# Fitting a nanobody to a STAS-like domain

Binding a surface of mixed chemistry means covering its oily side chains without stranding polar groups that water would otherwise satisfy. This site, on a STAS-like domain-containing protein from Alcaligenaceae, poses that problem across helices and adjoining strands. All structures and binding effects here are computed, not measured, and may be mistaken.

Target: MDIYLKEFSRSPVLGQRHTARPIRDHINAELKAGHHVMINFRGIEVTQSFADELVGALVLEHGPEVISRISFAECSEASKGILVFVIRDRVRQRAIAASQLATTGPFPFSPRPMRHIA

Starting nanobody: EVQLVESGGGVVQPGGSLRLSCVASRIDVSRNTMAWYRQTPGNQRDWLATIGSFGLKLYADSVKGRFTVSRDNAKNTVYLQMNSLRPEDTALYYCRDSRTDYWGQGTLVTVSS

In silico complex, binder last:
Amino acid sequence: MDIYLKEFSRSPVLGQRHTARPIRDHINAELKAGHHVMINFRGIEVTQSFADELVGALVLEHGPEVISRISFAECSEASKGILVFVIRDRVRQRAIAASQLATTGPFPFSPRPMRHIA
Amino acid sequence: EVQLVESGGGVVQPGGSLRLSCVASRIDVSRNTMAWYRQTPGNQRDWLATIGSFGLKLYADSVKGRFTVSRDNAKNTVYLQMNSLRPEDTALYYCRDSRTDYWGQGTLVTVSS
């Protein structure tokens, strides 16, 4: 599936999370169906907030593997930098959450009363 | 038609190293997201590593620090350097392009003493 961001904006800048959400939801449906997605940035600059909602949220939900099924086409250097930042930030956030789950698990290994009353 | 040909698999002892190659035709590896996967019998394909068109590299936790993805644009080839190999790395290894549903034949890696 090919998505051209210019089709979703009359402005050369896409800046708002609420504008990103319906596009992200469409991308997510295609990814869950096992399809690949190309996102074309021709004529469009994105803010960090928009890019994070569009792509960062997908990384947070699915993990870094999801990027293997997405192509980013015709990005400006500024948009490339923003994409790298939001992807890396959400990968780091997901890794921190996974480490916290491993530490606290469904059955904490501490000899504390909580485990015995559950 | 896009073709991806994996090679470089073989038998190696634990702790050893291998470099896998993925030669692409009719697709430019420098302009596409490329990825490596592996599969053991009876299991789904596991994602290992991704290299994006503008240089972003991402790794699965199971291989981070041991595997390195790279590419050679002049040869239209993506590589997976695998170090500190373990018996659980025994699998059929595939490369994949982000824009197509094509899976190559794969290359077999066997890690055993």

Numbering runs sequentially along each chain, not by an antibody scheme. Residues belong to the nanobody unless marked as the target's. Each trial is compared with the parent sequence, the best design up to that point.

## Trial 1

Problem: Leu56 in CDR2 rests against target Val84 and Ile87. What is valine in its place likely to do to binding?

Solution: Likely diminish it. Valine only grazes those residues and target Arg88, probably because it is too short to cover this hydrophobic patch.

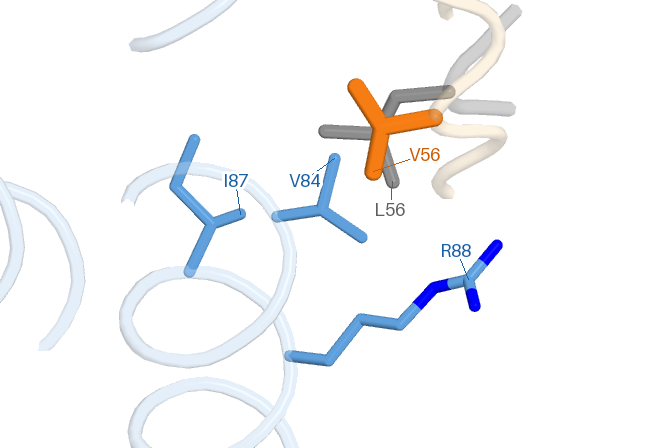
Valine in place of Leu56 near target Val84, Ile87 and Arg88, with the old side chain gray, the new orange and the target blue. Here and below, any dashes link polar atoms that lie close in one sampled model; the description keeps to bonds found in a majority of the models.

## Trial 2

Problem: Arg99 in CDR3 brushes target His36, Met38 and Ser71. Is predicted binding lower or higher with isoleucine in its place?

Solution: Neither; essentially the same. Isoleucine grazes only target His36, suggesting that arginine's light contacts contribute little here. The parent sequence stays.

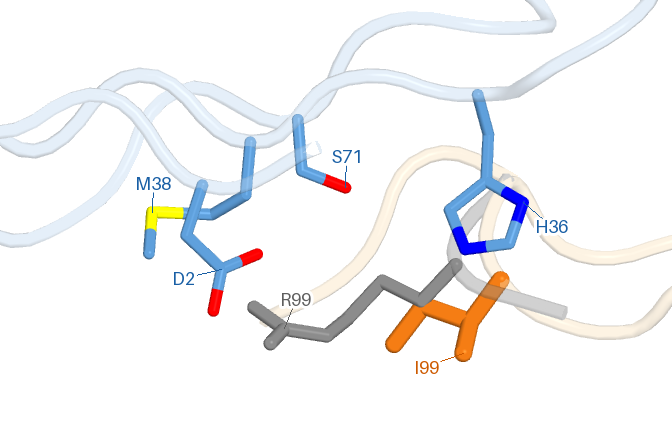
Isoleucine in place of Arg99, with target Asp2, His36, Met38 and Ser71.

## Trial 3

Problem: Thr33 in CDR1 sits against target Ser68 and hydrogen-bonds to the backbone of target Ile70. Does methionine in its place strengthen predicted binding?

Solution: No, it gets far weaker. Methionine merely skims target Ile67 and Ile70, and Thr50 loses its packing on target Ile67. A longer side chain without a hydroxyl apparently sacrifices both the hydrogen bond and the close fit.

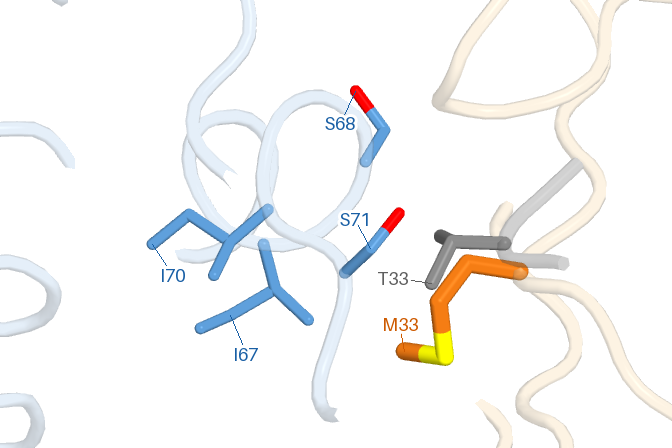
Methionine in place of Thr33, with target Ile67, Ser68, Ile70 and Ser71.

## Trial 4

Problem: What is leucine in place of Arg99, which lightly touches target His36, Met38 and Ser71, likely to do to binding?

Solution: Likely nothing. Leucine makes the same faint contacts, so the charge seems dispensable in this parent sequence, which is retained.

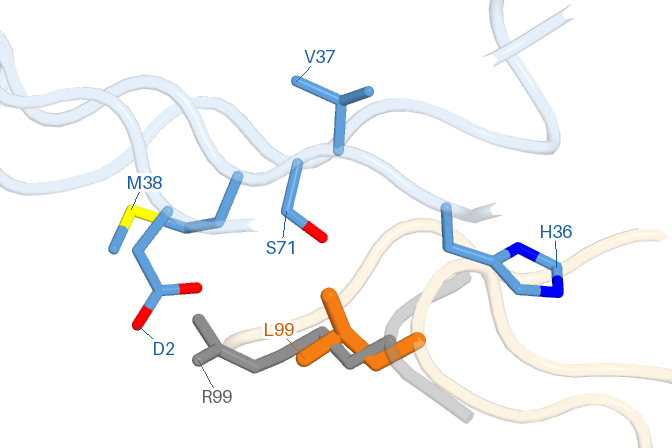
Leucine in place of Arg99, with target Asp2, His36, Val37, Met38 and Ser71.

## Trial 5

Problem: Leu58 in CDR2 lies against target Ile67 and Ile87. Is predicted binding lower or higher with valine in its place?

Solution: Neither; about the same. Valine packs against target Pro64 instead, perhaps trading one hydrophobic contact for another. Leucine stays.

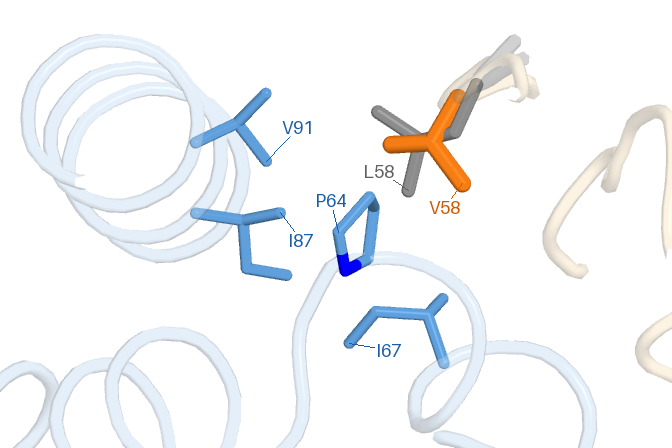
Valine in place of Leu58, with target Pro64, Ile67, Ile87 and Val91.

## Trial 6

Problem: Thr33 engages target Ser68 and Ile70, while Ser53 in CDR2 grazes target Phe72. Do serine in place of Thr33 and tyrosine in place of Ser53 together strengthen predicted binding?

Solution: No, it gets weaker. Ser33 makes only light contacts, without the backbone hydrogen bond, and Tyr53 just brushes target Phe72 and Lys80. Thr50 also slips off target Ile67. Looser packing may be responsible, but neither mutation is isolated.

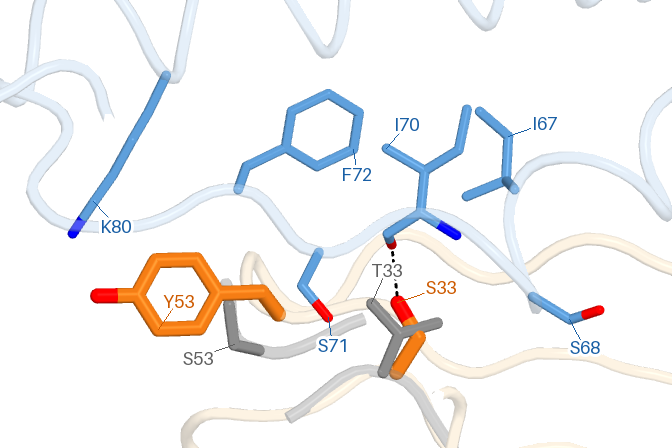
Serine in place of Thr33 and tyrosine in place of Ser53, with target Ile67, Ser68, Ile70, Ser71, Phe72 and Lys80.

## Trial 7

Problem: Thr100 in CDR3 has no steady contact with the target. What is arginine in its place likely to do to binding?

Solution: Likely nothing. Arginine barely reaches target His36 and probably remains mostly in water. Threonine stays.

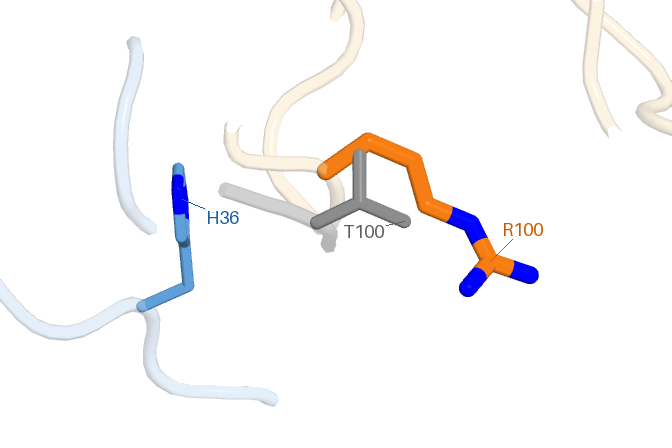
Arginine in place of Thr100, with target His36.

## Trial 8

Problem: Is predicted binding lower or higher with phenylalanine in place of Arg99, which skims target His36, Met38 and Ser71?

Solution: Lower. The ring packs against target Met38 and Ser71, but Thr50 loses its packing on target Ile67, and Ser98 on target Arg69. Accommodating a rigid ring may shift the rest of the interface.

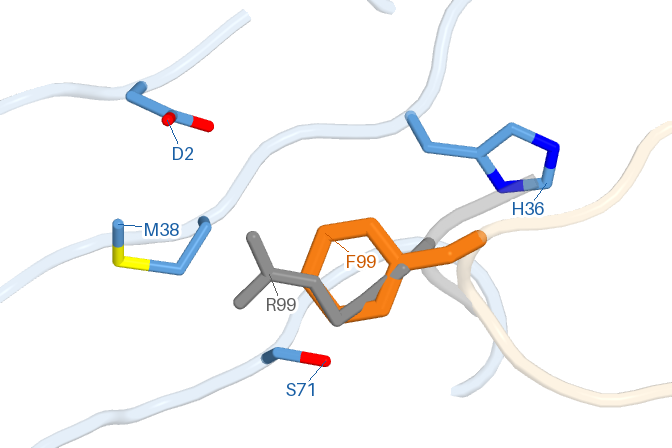
Phenylalanine in place of Arg99, with target Asp2, His36, Met38 and Ser71.

## Trial 9

Problem: Asn32 in CDR1 lightly touches target Ser71. Does valine in its place strengthen predicted binding?

Solution: Yes, and this becomes the parent sequence. Valine touches target Ser71 just as lightly, but Arg99 now forms a salt bridge with target Asp2. The benefit may be indirect, through the shape of the loops.

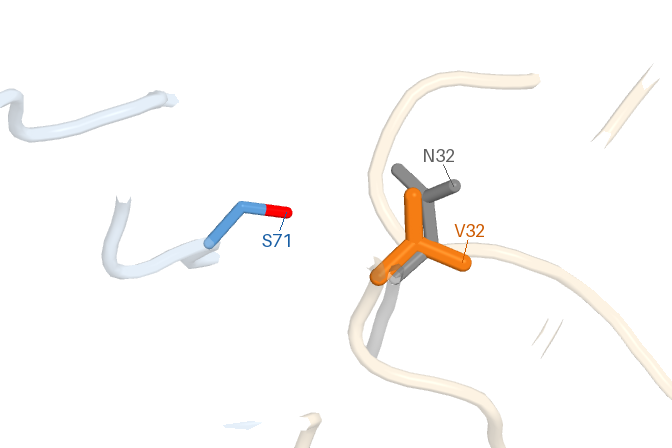
Valine in place of Asn32, with target Ser71.

## Trial 10

Problem: Thr33 engages target Ser68 and Ile70, and Arg99 pairs with target Asp2. What are serine in place of Thr33 and tyrosine in place of Arg99 likely to do to binding?

Solution: Likely diminish it. Ser33 hydrogen-bonds to the backbone of target Ile67 and Ile70, but Tyr99 only grazes target Asp2, His36 and Met38, and Leu56 loses its packing on target Val84. The missing salt bridge may matter, though either mutation could be responsible.

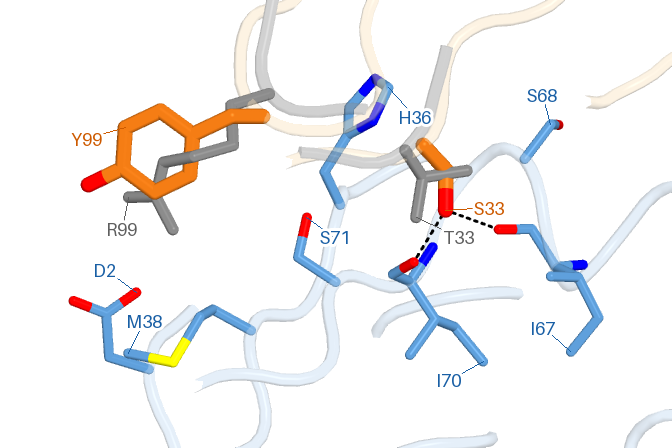
Serine in place of Thr33 and tyrosine in place of Arg99, with target Asp2, His36, Met38, Ile67, Ser68, Ile70 and Ser71.

## Trial 11

Problem: Ser98 in CDR3 rests against target Arg69 and now hydrogen-bonds to target Ser71. Is predicted binding lower or higher with aspartate in its place?

Solution: Much lower. Aspartate packs against target Ser68 and Arg69 without forming a salt bridge. The hydrogen bond disappears, along with Arg99's salt bridge and Thr50's packing on target Ile67. Partly burying an unpaired charge is probably costly.

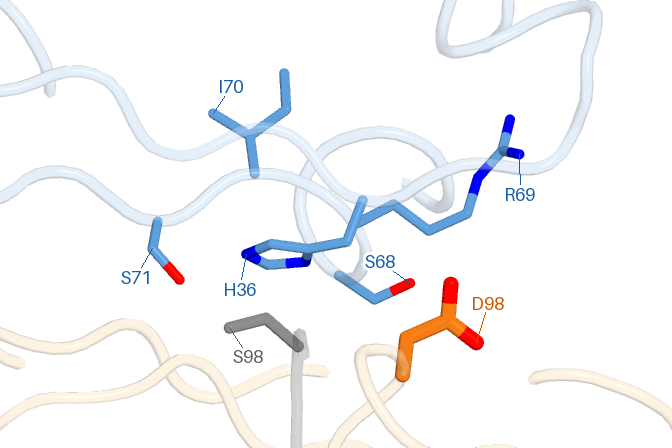
Aspartate in place of Ser98, with target His36, Ser68, Arg69, Ile70 and Ser71.

## Trial 12

Problem: Lys57 in CDR2 makes no steady target contact, and Asp101 in CDR3 grazes target His36. Do threonine in place of Lys57 and glycine in place of Asp101 strengthen predicted binding?

Solution: Yes, and both enter the parent sequence. Thr57 remains out of steady contact and Gly101 still grazes target His36. The contacts do not explain the gain, and neither mutation can be credited alone.

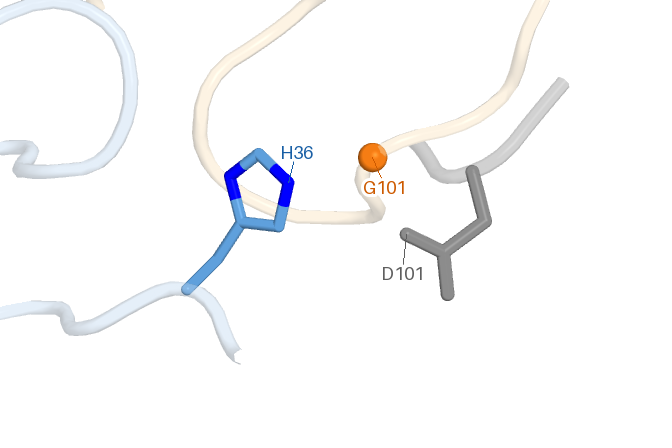
Glycine in place of Asp101, with target His36.

## Trial 13

Problem: Val32 brushes target Ser71. What is serine in its place likely to do to binding?

Solution: Likely diminish it. Serine has no steady target contact, and Arg99 loses its salt bridge. Valine may support the loop arrangement better than polar serine or asparagine can.

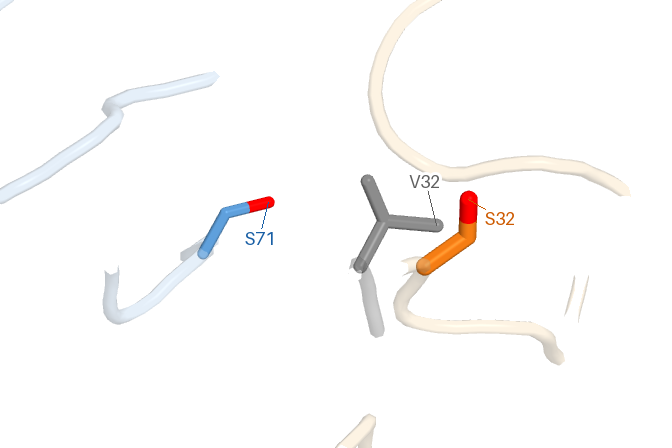
Serine in place of Val32, with target Ser71.

## Trial 14

Problem: Thr50 in CDR2 fits against target Ile67 and Ser68. Is predicted binding lower or higher with tyrosine in its place?

Solution: Much lower. Tyrosine keeps both contacts, Trp47 gains a hydrogen bond to target Ser68, and Leu58 packs against target Val91. However, Thr33 and Tyr37 lose their hydrogen bonds to the target, and Ser98 its packing on target Arg69. The bulky ring probably wedges the interface out of position.

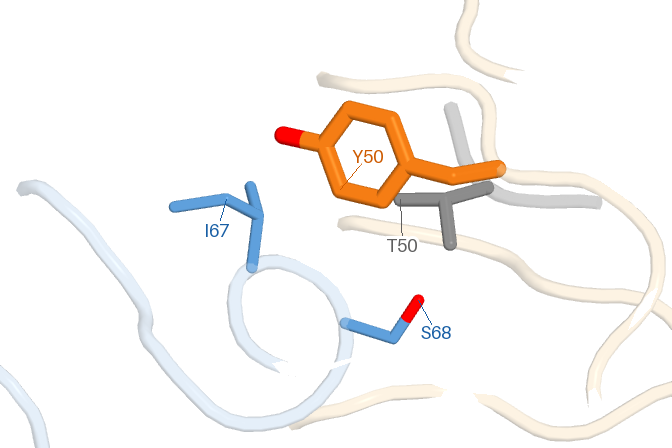
Tyrosine in place of Thr50, with target Ile67 and Ser68.

## Trial 15

Problem: Ala35 in CDR1 just touches target Ser68. Does leucine in its place strengthen predicted binding?

Solution: No, it gets far weaker. The variant cannot be placed reliably on the target, so its contacts are unknown. There may simply be no room for leucine.

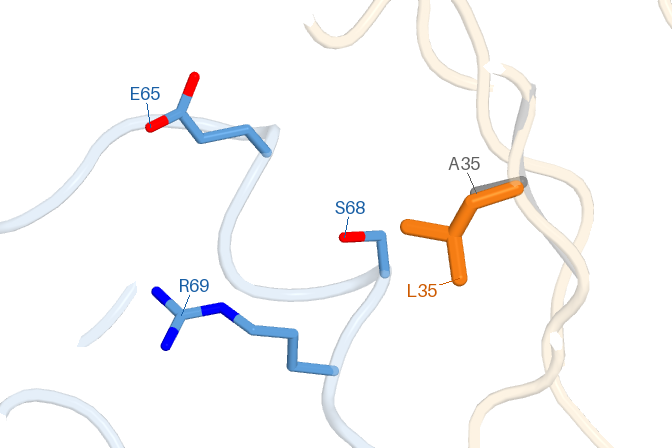
Leucine in place of Ala35, laid onto the parent sequence's pose, with target Glu65, Ser68 and Arg69.

## Trial 16

Problem: Arg99 pairs with target Asp2, and Gly101 skims target His36. What are threonine in place of Arg99 and leucine in place of Gly101 likely to do to binding?

Solution: Likely diminish it. Thr99 only brushes target His36, and Leu101 finds no steady contact. Losing the salt bridge or glycine's flexibility could each contribute.

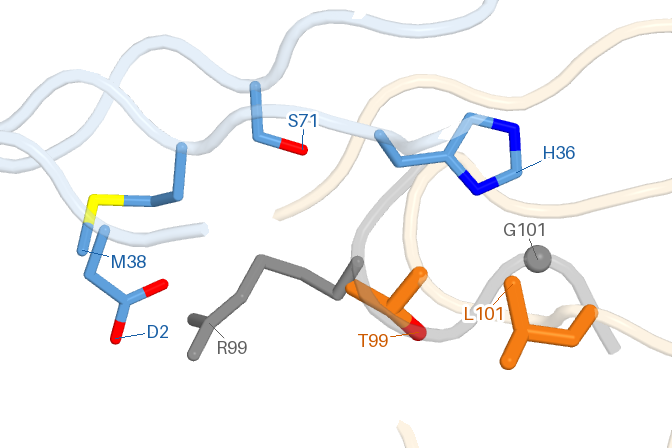
Threonine in place of Arg99 and leucine in place of Gly101, with target Asp2, His36, Met38 and Ser71.

## Trial 17

Problem: Gly52 in CDR2 has no steady target contact. Is predicted binding lower or higher with threonine in its place?

Solution: Higher, and the mutation is kept. Threonine lightly touches target Ile67, and Ser53 hydrogen-bonds to the backbone of target Phe72 in the resulting model. Threonine may fill a small gap or steady the loop.

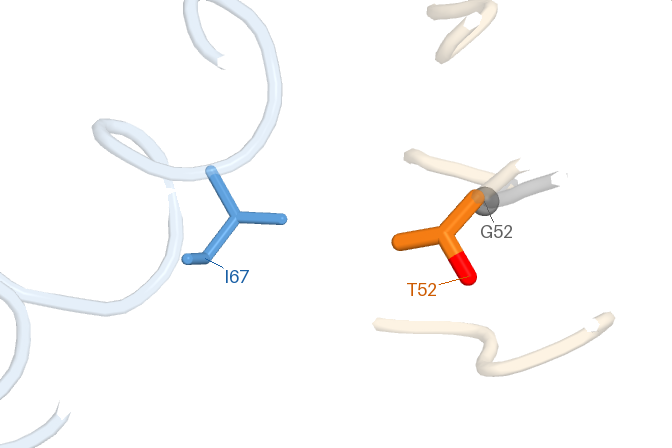
Threonine in place of Gly52, with target Ile67.

## What this target wants

The best design carries Val32, Thr52, Thr57 and Gly101. It is predicted to bind far better than the starting nanobody, with a confidently modelled interface.

Final nanobody: EVQLVESGGGVVQPGGSLRLSCVASRIDVSRVTMAWYRQTPGNQRDWLATITSFGLTLYADSVKGRFTVSRDNAKNTVYLQMNSLRPEDTALYYCRDSRTGYWGQGTLVTVSS

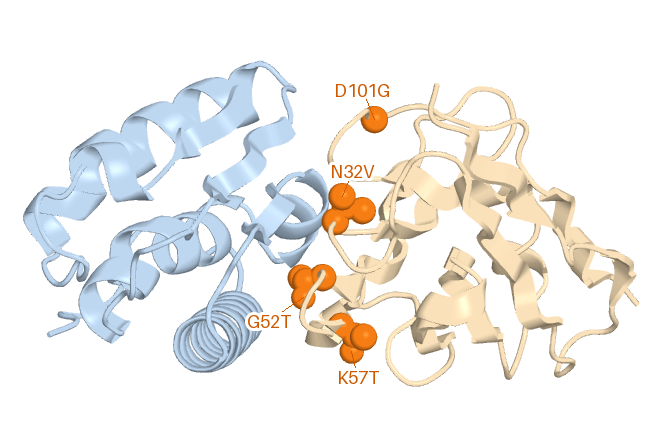
The final complex, with the target pale blue, the nanobody pale orange and the changed side chains as orange spheres.

The predictions favor hydrophobic cover for the target's helices. Phe54 lies against target Phe72, Lys80, Leu83 and Val84, Leu56 against target Val84, Ile87 and Arg88, and Trp47 against target Pro64 and Glu65. Position 56 prefers leucine's reach, while position 58 accepts leucine or valine.

Around target Ser68 and the neighboring strand, they favor a close fit and hydroxyl groups. Thr33, Tyr37, Ser53 and Ser98 supply hydrogen bonds, while Thr50 and Ala35 stay compact. Arg99 pairs with target Asp2 in the final model, although isoleucine and leucine are tolerated before that bridge appears.

At the margins, the predictions favor valine at 32, threonine at 52, and Thr57 together with Gly101, despite little direct contact. They argue against bulk at 33, 35 and 50, aspartate at 98 and phenylalanine at 99, since new contacts can cost more elsewhere than they bring.